The target is a plasmid stabilization protein from Sphingobacteriaceae.

Target sequence: MKLEVRWTPNAEQTFDVIYQFVLEQWGFEIAENLKLKILKTLDQISEQPFLFQESSLKDVRKAVISKYTSLFYEVLENHILLVFFWDNRQQPIF

Starting minibinder sequence: GIKKKVIKILKKLAKRLRRRIGRPDKDLDFLENYLDDLEGNEDIDNEKILEAMIYLAAILRRAIEQSNDEELEKIYNEVDALMFSFFPAVFQ

Modelled complex:
């Protein structure tokens, strides 16, 4: 069964920020490889919503995309909701 | 410092949510304990603060789906704004 994937504004923006950071630091080829890994992971999640380990809150899951990049998503009744792309090197303003 | 202030804001938002749902909720119980534990740490992990925001947003989405309560949507927008604040500092 394949579920529709939907993006929150936060997921769209964090994806863009991480992509632009990787592009600036390591160039186009590496940024595109990350994008391809992300797209492949989204396809996997759409086909197998419960593939990745549950977070502490049951409906929220963390997909590990690479050594540095993870995706938090929710499995809802009719779709997958992408919540936030996280780079483990990130620091908030605060 | 500032991380503990953010955690206190999240605790207030969770308390507002609990008042609106008006019944026991195991996920909200978990989140409140999670925030208490996080506040007690000497060195607070940024990913854990983000996870708390994500958890609160998820509980809110479920509650909003079950009712047309404007206060729940207001709380959700406040959580969303906090999550958004992570973006400006991502790679500075």
């Amino acid at each position: 069964m394949k579920l529709e994937v939907r993006w929150t504004p936060n997921a769209e923006q964090t994806f863009d920020v991480i992509y632009q950071f990787v592009l600036e630091q390591w160039g186009f080829e590496i940024a595109e490889n990350l994008k391809l890994k992300i797209l492949k992971t989204l396809d996997q999640i759409s086909e197998q919503p419960f593939l990745f380990q549950e977070s502490s809150l049951k409906d929220v899951r963390k997909a590990v995309i690479s050594k540095y990049t993870s995706l938090f998503y929710e499995v809802l009744e009719n779709h997958i909701l992408l919540v936030f792309f996280w780079d483990n090197r990130q620091q908030p303003i605060f | 410092g500032i991380k503990k202030k953010v955690i206190k804001i999240l605790k207030k938002l969770a308390k507002r949510l609990r008042r609106r749902i008006g019944r026991p909720d195991k996920d909200l119980d978990f989140l409140e304990n999670y925030l208490d534990d996080l506040e007690g740490n000497e060195d607070i992990d940024n990913e854990k603060i983000l996870e708390a925001m994500i958890y609160l947003a998820a509980i809110l989405r479920r509650a909003i789906e079950q009712s047309n309560d404007e206060e729940l949507e207001k709380i959700y927008n406040e959580v969303d704004a906090l999550m958004f604040s992570f973006f400006p500092a991502v790679f500075q």

Every structure here is a computed model of binder and target together, and every outcome is a prediction from those models rather than a measurement.

The first candidate carries Y34F, I54L and A58H. In the starting binder, Tyr34 on helix 2 has no lasting contact; on helix 3, Ile54 rests on target Val60, Phe72 and Val83, and Ala58 scarcely reaches the surface. Predicted affinity rises, and this candidate becomes the template for further substitutions. Phe34 meets target Ser56 and Leu57, Leu54 lies against target Phe72 and Phe84, and His58 reaches target Asp59 and hydrogen-bonds to Glu74. Engaging unused surface probably helps, though no single substitution can be credited.

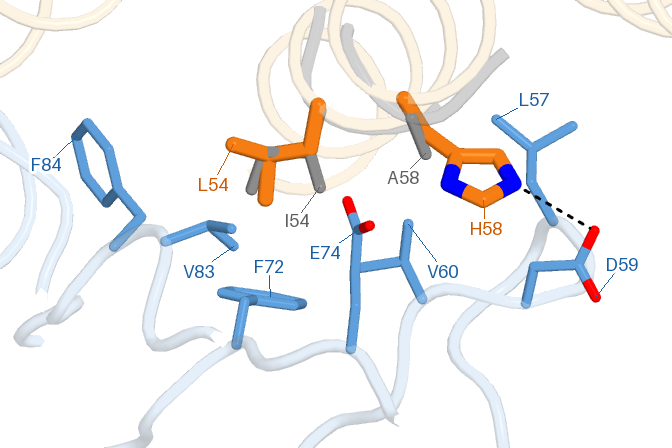
I54L and A58H, old side chains gray and new ones orange, with target Asp59, Phe72, Glu74 and Phe84 in blue. These views use one predicted model apiece and draw its polar contacts as dashes; the description keeps to bonds found in a majority of the models.

N46L, L50H and R61N all alter helix 3. Asn46 touches target Pro92, Leu50 sits among target Phe72, Phe84 and Trp86, and Arg61 forms a salt bridge with target Glu74. The calculation strongly disfavors the candidate. It yields no reliable binding arrangement, but a polar ring in that aromatic cluster and the missing charge pair are plausible costs.

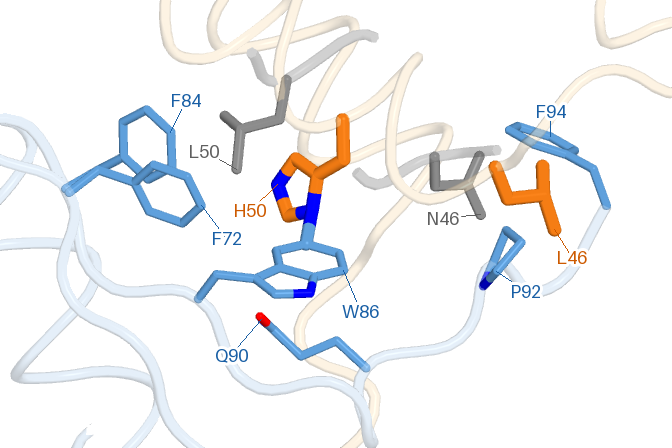
L50H and N46L with target Phe72, Phe84, Trp86 and Pro92.

L50Y replaces the same leucine, while A52L enlarges a helix 3 residue that grazes target Leu57. Predicted affinity falls sharply. The binder shifts, Tyr50 keeps only target Trp86, and Leu52 gains nothing. Tyrosine may be too bulky and polar for the space leucine fills.

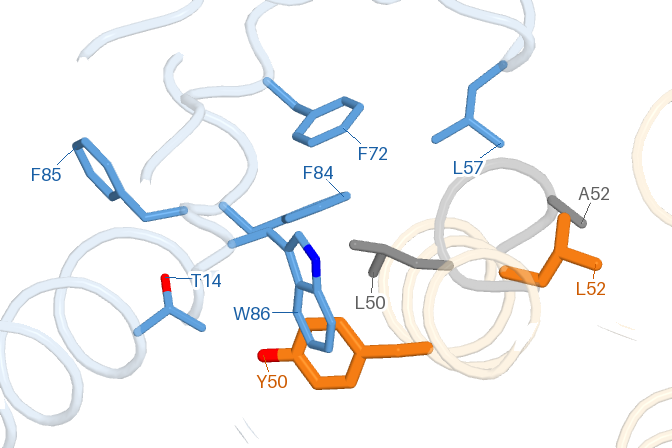
L50Y and A52L with target Leu57, Phe72, Phe84 and Trp86.

The next candidate combines K3T, L50M and F87L. Lys3 on helix 1 touches target Phe94, Leu50 fills the aromatic cluster, and Phe87 on helix 4 covers target Thr14, Val17 and Phe84. A much weaker binder is expected. Thr3 disengages, Met50 loses target Phe72, and Leu87 leaves the ring's former partners, suggesting a broad loss of hydrophobic packing.

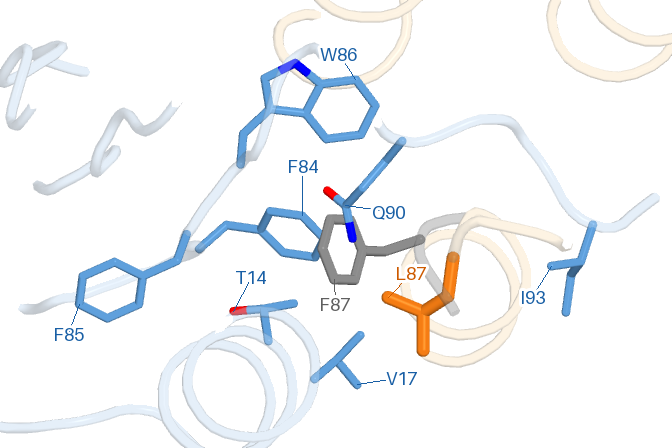
F87L beside target Thr14, Val17 and Phe84.

Of the residues replaced by L17F, D25N, F30E and S85D, only Phe30 on helix 2 steadily touches the target, at Leu57. The calculation favors this candidate, and all four substitutions enter the template. Glu30 keeps that contact and Asp85 brushes target Ile93, while binder Asp27 no longer sits near target Asp59. Relief of that repulsion may contribute, but the contacts offer no clear explanation.

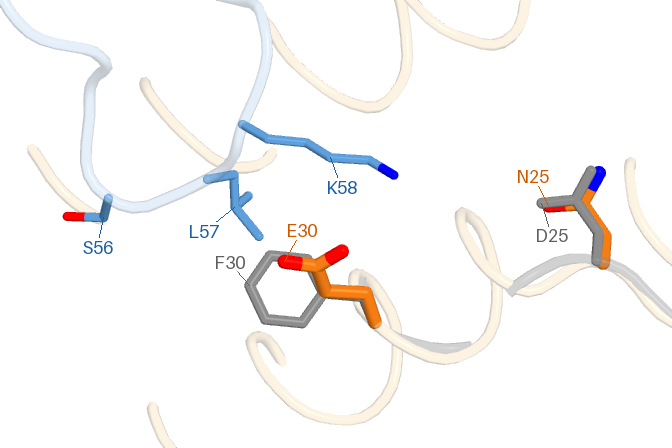
F30E and D25N with target Ser56, Leu57 and Lys58.

E30Y and F86I replace Glu30, beside target Leu57, and Phe86 on helix 4, which touches target Pro92 and shares a backbone hydrogen bond with target Ile93. Predicted affinity falls steeply. Tyr30 bonds to the backbone of target Ser56, and Ile86 retains its backbone bond, but binder Asn46 and Glu47 lose target Trp86. That indirect loss may outweigh the local gains.

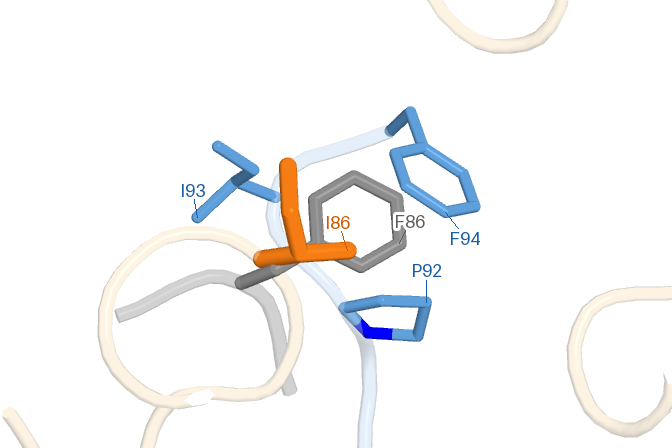
F86I beside target Pro92, Ile93 and Phe94.

E30L and L50F change the side chains facing target Leu57 and the aromatic cluster, respectively. This candidate is heavily disfavored by the calculation. Leu30 adds target Lys58 and Phe50 keeps leucine's partners, yet target Trp86 loses its contact with binder Asn46 and its hydrogen bond with binder Glu47. The larger ring may displace its neighbors.

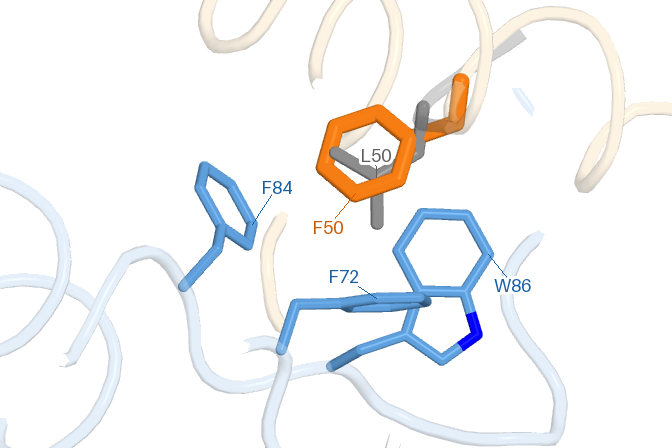
L50F among target Phe72, Phe84 and Trp86.

D27L, L50Q and F86L come together. Asp27 on helix 2 forms a salt bridge with target Lys58, Leu50 occupies the cluster, and Phe86 lies against target Pro92. The candidate is expected to be a far weaker binder. It cannot be placed with confidence; burying an amide among aromatic rings while removing a charge pair could be responsible.

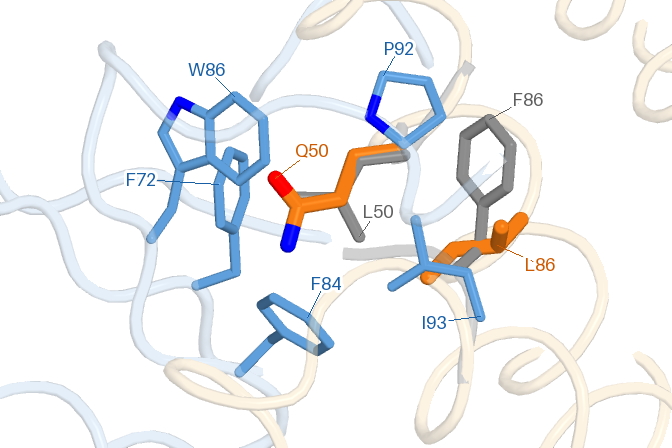
F86L and L50Q overlaid on the template's pose, with target Phe72, Phe84, Trp86 and Pro92.

I2V, Y55W and R61F alter Ile2, against target Phe94, Tyr55 on helix 3, against target Leu57 and Lys58, and Arg61, paired with target Glu74. Predicted affinity falls a long way. No dependable complex emerges, though phenylalanine cannot form the salt bridge and tryptophan might crowd the target loop.

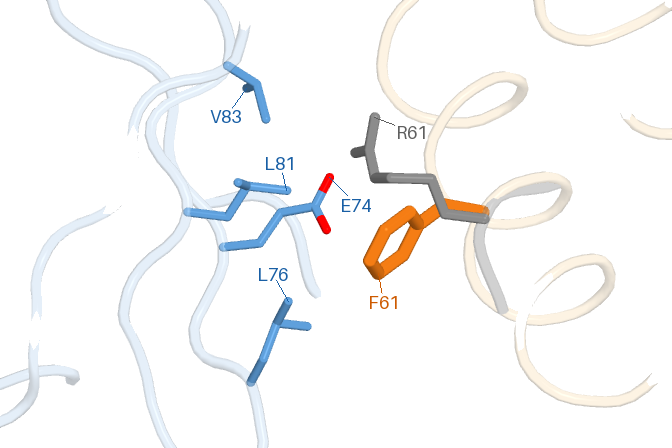
R61F overlaid on the template's pose, with target Glu74 and Leu81.

F86M and F87Y change neighbors on helix 4, where Phe86 meets target Pro92 and Phe87 meets target Phe84 and Trp86. Predicted affinity is essentially unchanged, and the template stays. Met86 reaches target Trp86 and Phe94, while Tyr87 keeps the aromatic partners and adds target Thr14, Val17 and Ile18. Preserving a ring at 87 may explain the tolerance.

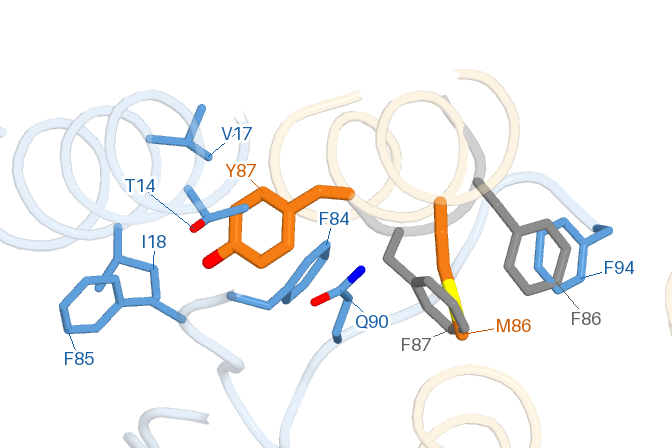
F87Y and F86M with target Thr14, Val17, Ile18, Phe84 and Phe94.

Another candidate carries R61E, F84L, A89T and Q92D. Binder Arg61 pairs with target Glu74 and binder Phe84 rests on target Gln13; Ala89 and Gln92 make only glancing contact with the target. The calculation disfavors it strongly. None of the new residues holds a firm contact. Setting an acid where target Glu74 had a positive partner is a likely cost.

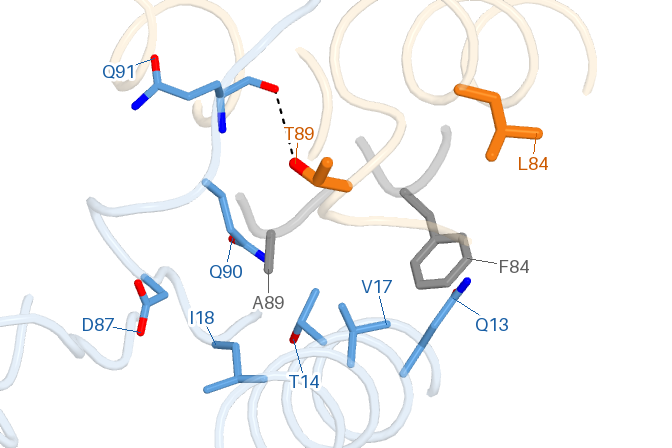
A89T and F84L with target Gln13, Val17 and Gln90.

Y55K and F84T remove the binder rings lying on target Leu57 and Lys58 and on target Gln13, respectively. A much weaker binder is predicted. Lys55 gains a salt bridge with target Asp59, but binder His58 loses its hydrogen bond to that residue, and Thr84 only skims target Asn10. The new charge pair apparently cannot repay these losses.

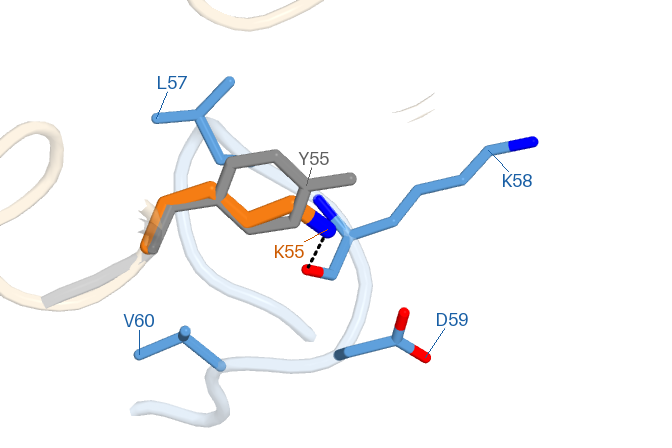
Y55K beside target Leu57, Lys58, Asp59 and Val60.

E30L, H58Y, F84Q and F91W span the interface. Binder Glu30 and Phe84 touch target Leu57 and Gln13, respectively, His58 hydrogen-bonds to target Asp59 and Glu74, and Phe91 in the binder's tail meets target Phe21 and Arg89. Predicted affinity falls markedly. The modeled placement is too uncertain to explain why, although tyrosine is unlikely to reproduce histidine's bonding geometry.

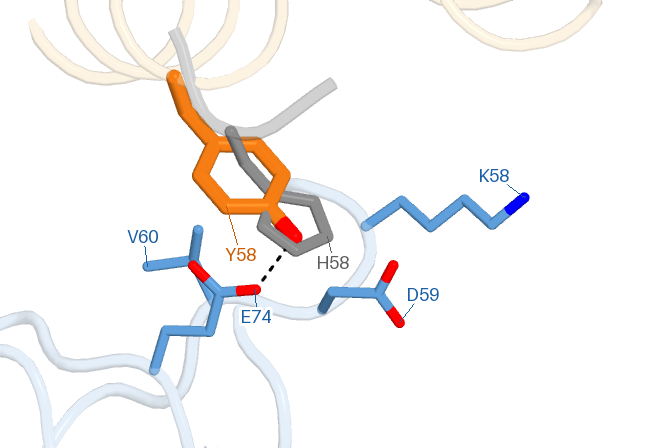
H58Y beside target Asp59, Val60 and Glu74.

N46A, H58R, S67G and F91M replace Asn46, on target Trp86 and Pro92, His58, between the target acids, Ser67, outside the interface, and Phe91, on target Phe21 and Arg89. The combination is strongly disfavored by the calculation. Arg58 forms salt bridges with target Asp59 and Glu74 but loses Val60, Ala46 keeps target Trp86, and Met91 moves to target Gln90. Close fit may matter more than added charge.

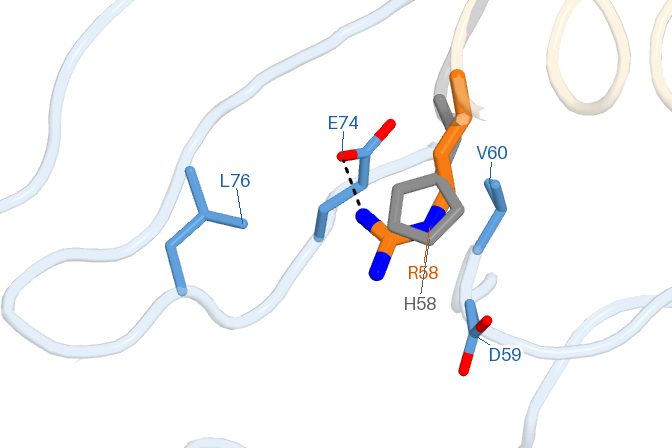
H58R with target Asp59, Val60 and Glu74.

E30M, L31Y and F84S alter two helix 2 residues near target Leu57 and the binder ring on target Gln13. This candidate is expected to bind far more weakly. Without a trustworthy complex the cause is open, but serine would cover little of the surface phenylalanine did.

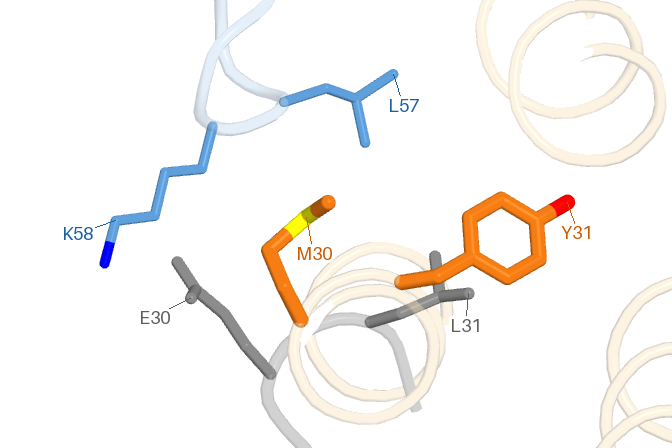
E30M and L31Y with target Leu57 and Lys58.

Near the binder's C-terminus, P88A and F91L replace Pro88, which touches target Ile93, and Phe91, which touches target Phe21 and Arg89. Predicted affinity rises, and both substitutions join the template. Ala88 has no lasting contact, while Leu91 meets target Phe21 and Asp87. Binder Phe84 and Phe87 gain target Thr14, and Phe86 gains target Trp86. Removing proline may let helix 4 settle better, though its effect is not isolated.

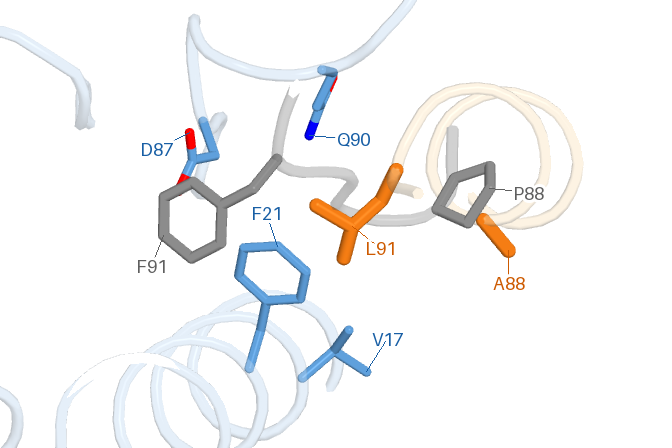
F91L and P88A, with the old binder overlaid on the new pose, near target Val17, Phe21 and Asp87.

E30K, L50M and H58M change Glu30, now only grazing the target, Leu50 in the cluster, and His58, bonded to target Asp59 and Glu74. The calculation disfavors this candidate. Lys30 bonds to the backbone of target Leu57, but Met50 again loses target Phe72 and Met58 lacks histidine's hydrogen bonds. Either loss could account for the decline.

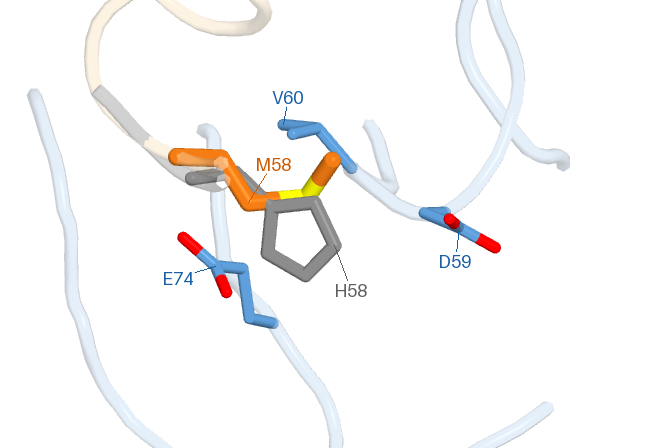
H58M beside target Asp59, Val60 and Glu74.

E47L and F87V replace Glu47 on helix 3, salt-bridged to target Lys62, and Phe87, which spans target Thr14, Val17, Ile18, Phe84 and Trp86. Predicted affinity falls greatly. Leu47 keeps its packing without the salt bridge, and Val87 reaches only target Phe84. Valine seems too short to connect the target's helix and strand.

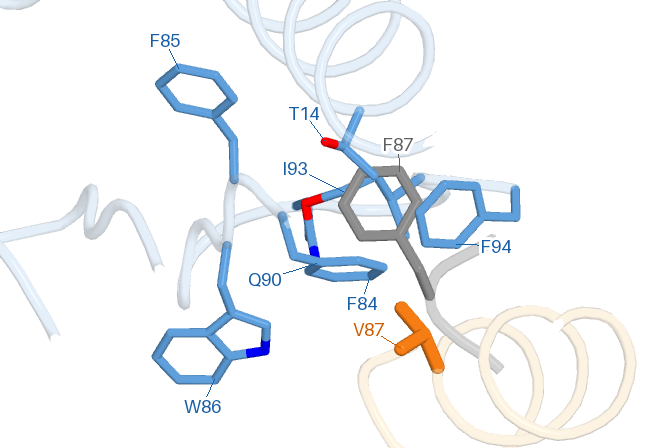
F87V with target Thr14, Phe84 and Trp86.

E30N, F86R and V90I alter the peripheral Glu30, Phe86 on target Trp86, and Val90 on target Trp86 and Ile93. A weaker binder is expected. Arg86 has no stable partner, and Asn30 and Ile90 merely brush the target, so uncovering target Trp86 is the likely cost.

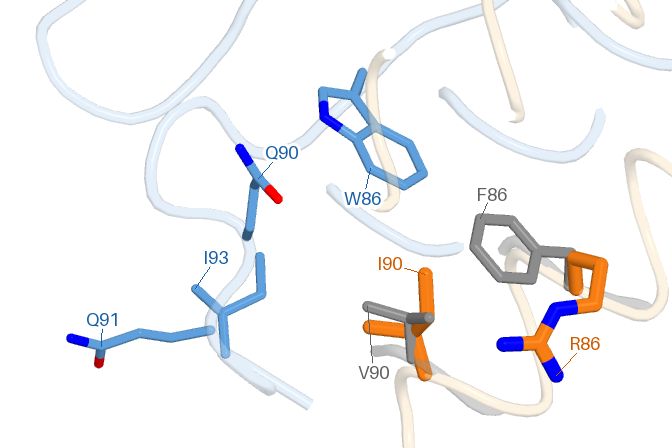
V90I and F86R with target Trp86 and Ile93.

The best design is the template carrying L17F, D25N, F30E, Y34F, I54L, A58H, S85D, P88A and F91L. Its interface is confidently modeled, and it is expected to be a much stronger binder than the starting design.

Final sequence: GIKKKVIKILKKLAKRFRRRIGRPNKDLDELENFLDDLEGNEDIDNEKILEAMLYLAHILRRAIEQSNDEELEKIYNEVDALMFDFFAAVLQ

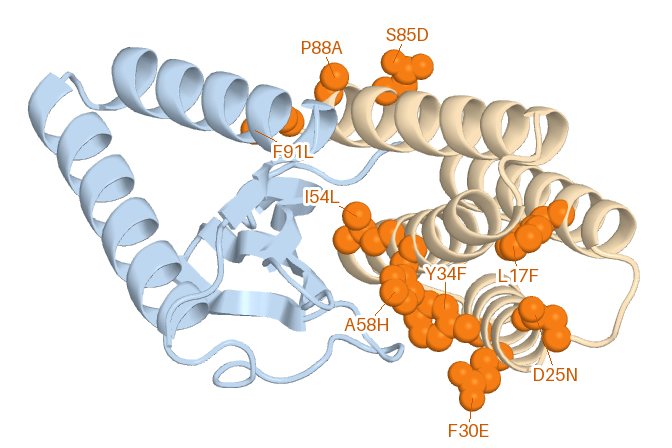
The whole final complex, target pale blue and binder pale orange, with side chains that differ from the start as orange spheres.

The predictions favor a closely fitted hydrophobic center over target Phe72, Phe84 and Trp86, supplied by binder Leu50, Leu54 and an aromatic ring at 87. Helix 4 and the tail extend it with phenylalanine at 84, phenylalanine or perhaps methionine at 86, valine at 90, and Ala88 paired with Leu91. Around this center they favor matched polar groups: Glu47 for target Lys62, His58 for target Asp59 and Glu74, and Arg61 for target Glu74. Binder Phe34 and Tyr55 cover the target loop around Leu57.

Because substitutions always come in groups, these preferences are inferences. The most consistent warning is against replacing binder Leu50, since every candidate with a polar, aromatic or methionine side chain there is disfavored. The predictions also discourage removing the binder's rings at 55, 84 or 87, exchanging His58, placing a charge at 86, or giving up the salt bridges at 47 and 61.